The target is a DUF2262 domain-containing protein from Pseudoglutamicibacter cumminsii, and the sequence used here may represent a single domain of it. The binding site spans several strands with their adjoining loops and a helical segment, and combines exposed aromatic side chains with many acidic ones.

The target sequence is: MNYEFHDFETLVEIPGEGQVRLILSDDLDAAYAPLSPEMTARIAEALEKAPEWLAVARQRIREEFPDGEEPELTSVCVLSEPPEPLRFGVSFWLAEDRDHGRGLQFAATETEGYTVVEYGGAEVAFY

The starting binder is a nanobody (VHH) of 124 residues: QVQLQESGGGLVQAGGSLRLSCTVSGRTFRAFDMGWFRQAAGKGREFVAAMRWSSGRTYHTDSVKGRFTISKDSAKNTMYLQMNSLKPEDTAVYYCAHGFLYDPRNDEYFGPNWGQGTQVTVSS

Predicted complex (target, then binder):
Amino acid sequence: MNYEFHDFETLVEIPGEGQVRLILSDDLDAAYAPLSPEMTARIAEALEKAPEWLAVARQRIREEFPDGEEPELTSVCVLSEPPEPLRFGVSFWLAEDRDHGRGLQFAATETEGYTVVEYGGAEVAFY
Amino acid sequence: QVQLQESGGGLVQAGGSLRLSCTVSGRTFRAFDMGWFRQAAGKGREFVAAMRWSSGRTYHTDSVKGRFTISKDSAKNTMYLQMNSLKPEDTAVYYCAHGFLYDPRNDEYFGPNWGQGTQVTVSS
């Protein structure tokens, strides 16, 4: 559960996806200091729940590309810090749009999972 | 919301030098790489060089190491590619990119923001 960031990023293991880039938005105070225990714990929880939000993300991409190949997760970007609710972005490579990929932003709800709050090209994951 | 504008391309004889510039405006993400890609006629786009904007750390593809140097002027939000000892094989359209991502499974770079390109032609 310890994350050591260099240049705002580190590699993490995500179940079923292998190693993926974990990025802190440079808009966060947390990106410039050691993570608080609260910040660390909520990142770890989101990564452990990756099967849940990956299913949501891939279904959203499938709405645009119904016959497409499985999108490949490339990064997870943390977009908020306490006391704000968790918000994070995810980026994907796709065979169907190899130049731009796709990105989504999620807002975590208390007990009811993850809501897609933005969808677009991969840049959406970071802004 | 990022705008990229390249300049500095042109025609040069083998062994010569050129310096490309890429001016960045709009909202940027400081932790991301900026870089140069090139595309020769009839070929795919290939990675040339990149820089992590926050640290200034640089990377170059093997075929340009020692000949090309990437640098920045943070006050002008401008990235440069100094190209020395140019060869006919370097002939291509050179694209500036911001916030590009890498997919190791497919060995591909992709990203949200690309410039319009500037032609570099190296004559023998």

Residues are numbered sequentially along each chain, not by an antibody scheme. All structures and effects on binding are computed predictions, presumably reasonable but not measured.

In the starting complex, Phe29 and Phe32 of the binder's CDR1 rest against target Ile23 and Phe126, while Arg52 of CDR2 reaches target Asp7 and Glu9. CDR3 gathers around target Trp93 and the loop that carries Arg98 and Asp99. Each candidate is made from the best design so far and compared with it.

The first candidate carries R105W, in CDR3, and is predicted to be strongly deleterious. Binder Arg105 lies against target Glu72, where a flexible, positively charged side chain is a natural neighbor. With tryptophan there, the complex cannot be modelled reliably. The rigid indole may be hard to accommodate, although this mutation alone does not separate added bulk from lost charge.

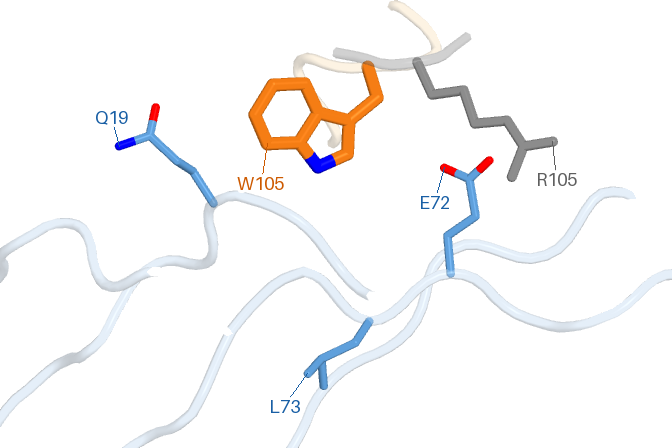
R105W is shown near target Gln19, Glu72 and Leu73, with the old side chain in gray, the new one in orange and target residues in blue. Throughout, dashed lines are the polar contacts of just the one model drawn; the text follows the consensus of the predictions, so the two can differ.

At the same position, R105Y is predicted to be neutral. Tyrosine keeps the contact with target Glu72, although binder Asn106 loses its hydrogen bond to that residue and binder Phe110 no longer touches target Asp99. The charge at position 105 thus seems dispensable, which points to size or shape as the difficulty with tryptophan. The mutation is not retained.

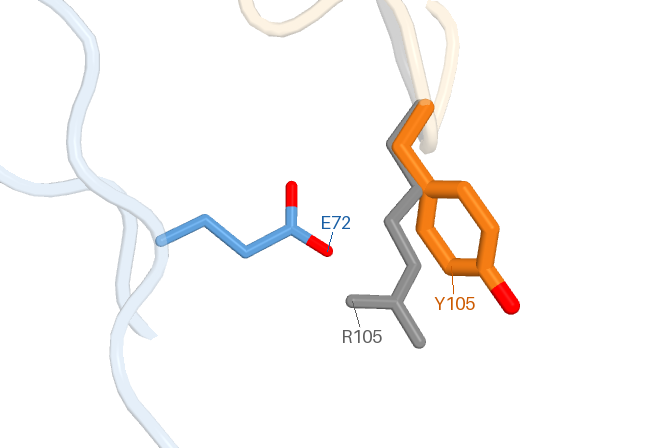
R105Y is shown beside target Glu72.

When F32I in CDR1 is combined with Y102N in CDR3, computed binding goes down sharply. Binder Phe32 originally sits against target Ile23 and Phe126, whereas binder Tyr102 only grazes target Thr74. The candidate has no dependable binding geometry. Loss of the phenyl ring from a hydrophobic patch is a plausible cause, but Tyr102 could also support the shape of CDR3, and neither mutation is tested alone.

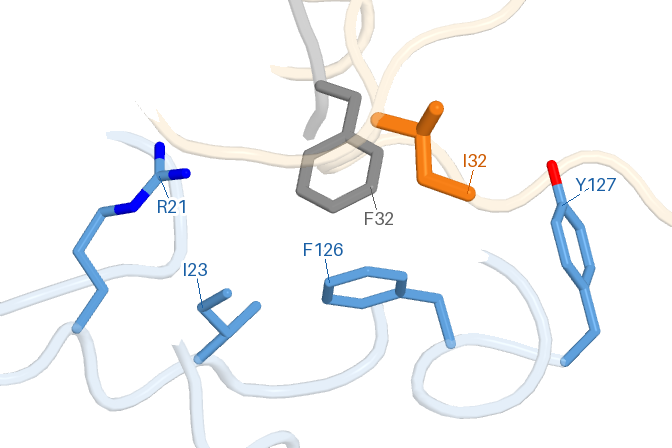
F32I is shown with target Arg21, Ile23, Phe126 and Tyr127.

The CDR2 mutation R52T is predicted to impair binding. Binder Arg52 forms a salt bridge with target Glu9 and lies against Asp7, donating a hydrogen bond to its backbone, though it also comes close to the like charge of target Arg21. The threonine variant cannot be placed with confidence. Its short, neutral side chain probably gives up more in polar interactions than it gains by relieving repulsion.

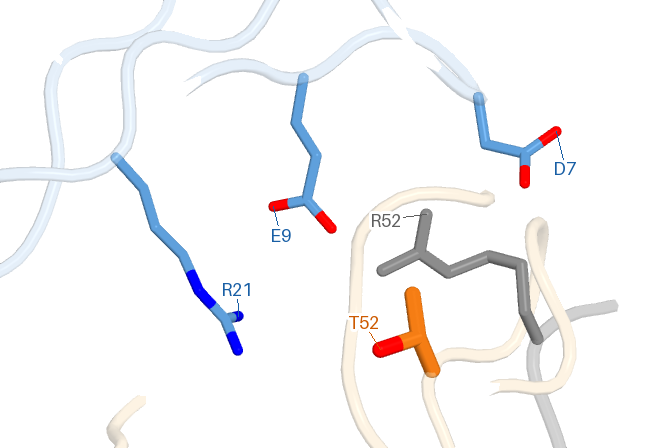
R52T is shown with target Asp7, Glu9 and Arg21.

A candidate pairing F29L in CDR1 with D103A in CDR3 underperforms by a wide margin in silico. In the starting design, binder Phe29 contacts target Ile23, Ser25, Asp26 and Phe126, and its backbone forms a hydrogen bond with Tyr127. Binder Asp103 touches target Trp93 and Glu72, despite sharing the latter's charge. Both mutations reduce the surface available for packing, but without a trustworthy structure the loss cannot be assigned to either.

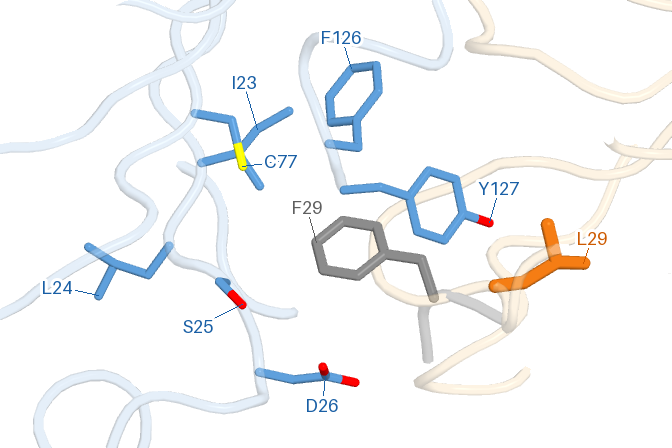
F29L is shown among target residues including Ile23, Ser25, Asp26, Phe126 and Tyr127.

F110M, in CDR3, is predicted to destabilize the complex. The ring of binder Phe110 is surrounded by target Thr74, Phe92, Trp93, Asp99 and Gly101, where strands meet a loop. No convincing arrangement emerges for the methionine variant. Methionine is also hydrophobic, but it is flexible and lacks a flat face, so it may fill this space less well.

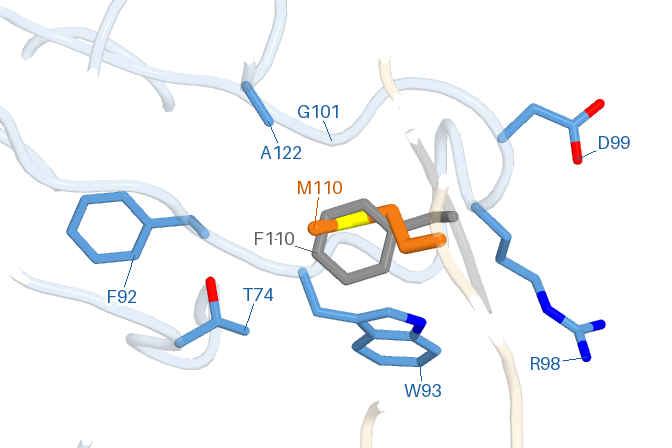
F110M is shown with target Thr74, Phe92, Trp93, Asp99, Gly101 and their neighbors.

With E108F, also in CDR3, computed binding goes down. Binder Glu108 lies against target Trp93, accepts a hydrogen bond from it and forms a salt bridge with target Arg98. The new contacts are uncertain, but a phenyl ring can supply neither polar interaction. An exposed tryptophan on a target need not call for an aromatic partner, since its ring nitrogen is also a hydrogen bond donor.

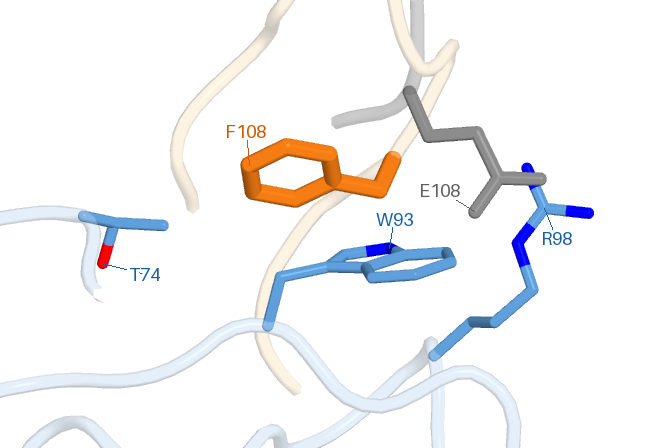
E108F is shown with target Thr74, Trp93 and Arg98.

The mutation F110Y is predicted to be deleterious. Tyrosine preserves the ring that sits against target Phe92 and Trp93 and adds only a hydroxyl, yet the binder no longer adopts a well-defined position. The site may lack room for that group, or may bury it without a suitable hydrogen bond partner.

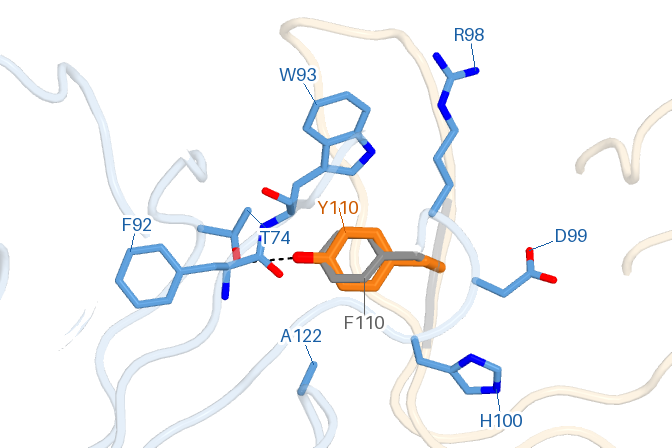
F110Y is shown among target residues including Phe92, Trp93, Asp99 and His100.

A serine at this position, F110S, underperforms in silico. The model offers no reliable contacts for it, but so small and polar a residue would presumably leave vacant most of the space between target Thr74, Trp93 and Gly101. Taken with methionine and tyrosine, this suggests that the site selects for both the shape and the nonpolar character of phenylalanine.

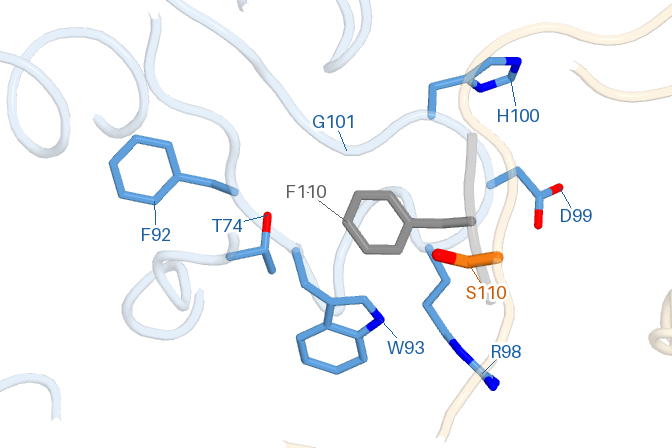
F110S is shown with target Thr74, Phe92, Trp93 and the loop from Arg98 to Gly101.

Together, the CDR3 mutations N106Y and F110L are predicted to impair binding severely. Binder Asn106 normally forms a hydrogen bond with target Glu72 and touches Trp93, so the pair alters the packing around Trp93 from separate points on the loop. The resulting complex is too uncertain to interpret. A poor fit for leucine would agree with the other substitutions of Phe110, but the tyrosine may contribute as well.

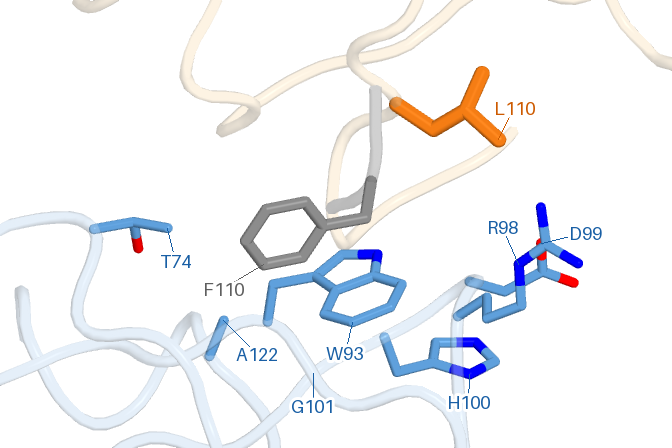
F110L, with the variant laid onto the earlier design's pose, is shown near target Thr74, Trp93, Asp99 and Gly101.

G111A, in CDR3, is predicted to be beneficial. Alanine keeps the backbone-to-backbone hydrogen bond that glycine makes with target Asp99, and new contacts appear around it. Binder Phe110 now reaches target His100, binder Asp103 touches target Thr74, and Trp114 of the binder framework donates a hydrogen bond to the Asp99 backbone. Because alanine allows fewer backbone conformations than glycine, it may hold CDR3 in a shape that suits the target loop. This candidate becomes the best design so far.

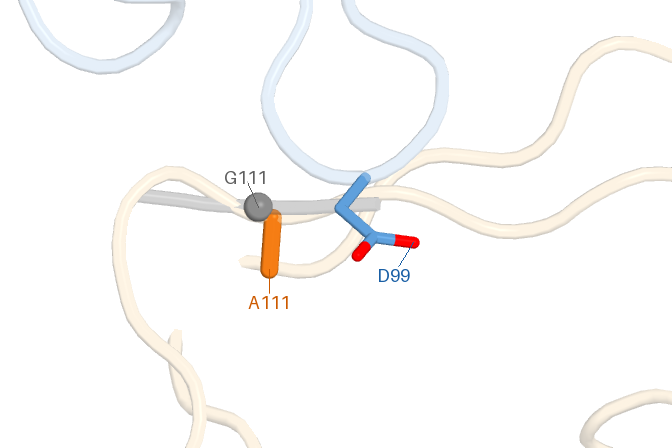
G111A is shown beside target Asp99.

On this background, P112K is predicted to destabilize the complex greatly. Binder Pro112, in CDR3, rests on Ala122 and Glu123 of the target helix. Lysine might seem a good partner for the glutamate, but the variant yields no credible bound structure. The compact ring and restricted backbone of proline probably matter more here than a complementary charge.

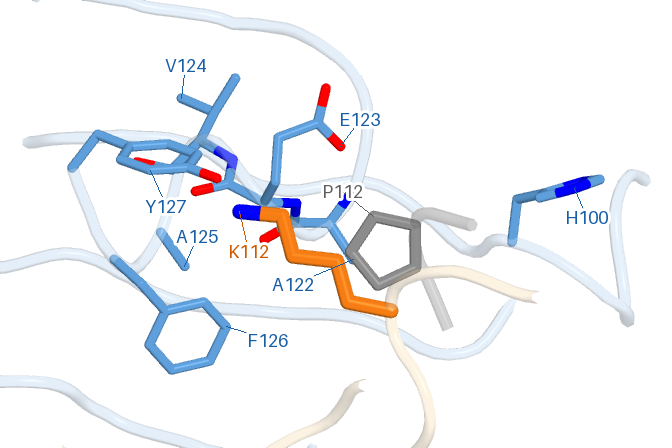
P112K, with the variant laid onto the earlier design's pose, is shown with target His100 and the stretch from Ala122 to Tyr127.

Computed binding goes down steeply with the CDR3 mutation L101Y. Binder Leu101 contacts target Phe126, and a tyrosine could in principle stack against that ring. However, the placement of the binder becomes uncertain. One reading is that the longer, rigid aromatic side chain does not fit between CDR3 and the target strands.

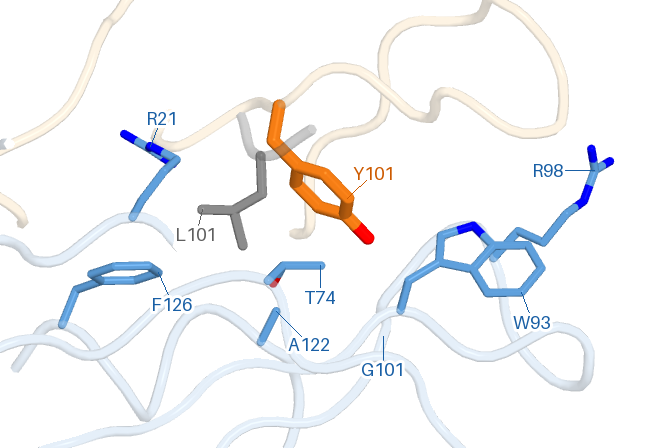
L101Y is shown among target residues including Arg21, Thr74, Trp93 and Phe126.

The CDR3 pair F100E and A111L is predicted to be highly deleterious. Binder Phe100 makes only marginal contact with target Arg21, while Ala111 holds the backbone hydrogen bond to target Asp99. No reliable structure shows whether the new glutamate reaches the arginine. Phe100 may support the loop from within, or leucine may be too large at position 111, and the two possibilities cannot be distinguished.

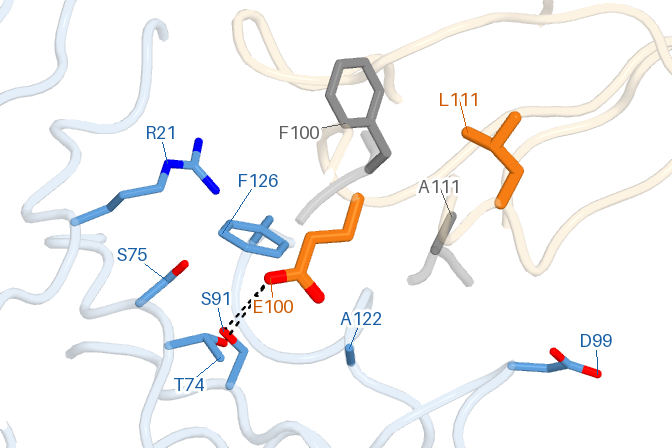
F100E and A111L are shown with target residues including Arg21, Thr74, Asp99 and Phe126.

A candidate combining F29L in CDR1 with L101E in CDR3 outperforms the best design so far in silico. Binder Glu101 keeps leucine's contact with target Phe126 and adds a salt bridge to Arg21 and hydrogen bonds to Thr74, Ser75 and Ser91. Binder Phe29 touches only target Tyr127 in the G111A model, whereas Leu29 touches Phe126 as well. Binder Asp103 loses its contact with target Thr74.

The polar network is an attractive explanation, since an arginine beside a cluster of hydroxyls suits a carboxylate better than it suits leucine or tyrosine. Neither mutation is isolated, however, so the credit belongs to the pair. The result also shows that Leu29 can be accommodated in this setting, despite its earlier outcome alongside D103A. Both mutations are carried forward with G111A.

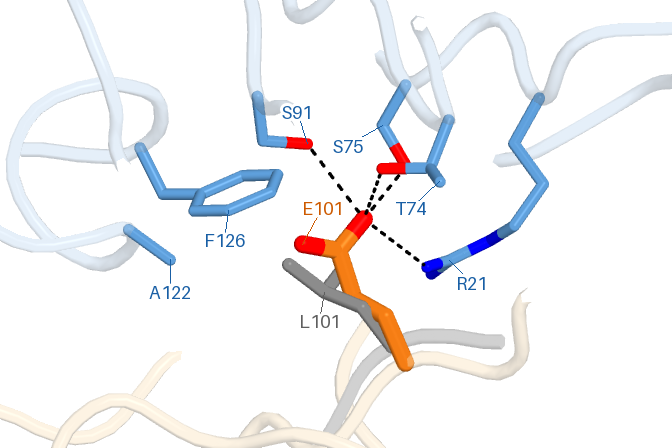
L101E is shown with target Arg21, Thr74, Ser75, Ser91, Ala122 and Phe126.

In CDR2, R52K is predicted to improve binding. Lysine retains the salt bridge with target Glu9 and the contact with Asp7, but loses the hydrogen bond to the Asp7 backbone and remains near target Arg21. Elsewhere, binder Asp103 regains target Thr74, binder Arg30 loses its packing against target Asp26, and binder Asp33 approaches the like charge of Glu9. These mixed changes do not clearly explain the gain. The contrast with threonine, though drawn across different backgrounds, suggests that a long, positive side chain is what matters. The mutation is retained.

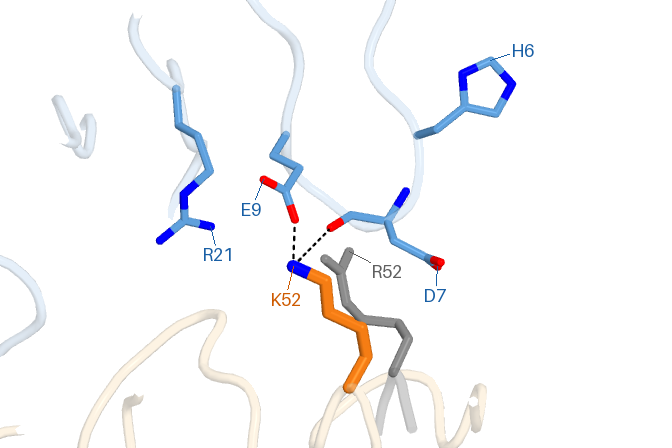
R52K is shown with target His6, Asp7, Glu9 and Arg21.

The best design overall carries F29L, R52K, L101E and G111A. It is predicted to bind far better than the starting nanobody, and its interface is modelled with confidence.

Its sequence is: QVQLQESGGGLVQAGGSLRLSCTVSGRTLRAFDMGWFRQAAGKGREFVAAMKWSSGRTYHTDSVKGRFTISKDSAKNTMYLQMNSLKPEDTAVYYCAHGFEYDPRNDEYFAPNWGQGTQVTVSS

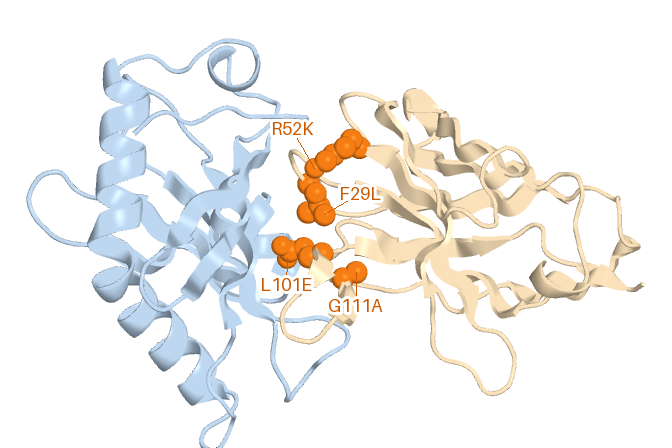
The final complex is shown with the target in pale blue, the binder in pale orange and the side chains that differ from the start as orange spheres.

The predictions favor a binder whose CDR3 fits closely around target Trp93 and the Asp99 loop. Phenylalanine is preferred at binder position 110, followed by alanine at 111, whose backbone pairs with target Asp99, and proline at 112 against the helix. Although the site is acidic overall, glutamate suits binder positions that face a target arginine and hydrogen bond donors: 108 by Arg98 and Trp93, and 101, tested together with Leu29, by Arg21, Thr74, Ser75 and Ser91. Basic binder residues meet the acidic patches, with lysine preferred at 52 opposite target Glu9. In the final model, binder Arg30 also pairs with target Asp26 and Asp27, and binder Arg57 with target Asp7, though neither position is varied.

The predictions disfavor replacing binder Phe110, even conservatively, exchanging Pro112 for lysine, or shortening residue 52 to threonine. They also argue against adding aromatic bulk in the form of tyrosine at 101, tryptophan at 105 or phenylalanine at 108, although tyrosine is tolerated at 105. On this target, computed binding appears to depend more on matching local shape and polarity than on adding hydrophobic surface.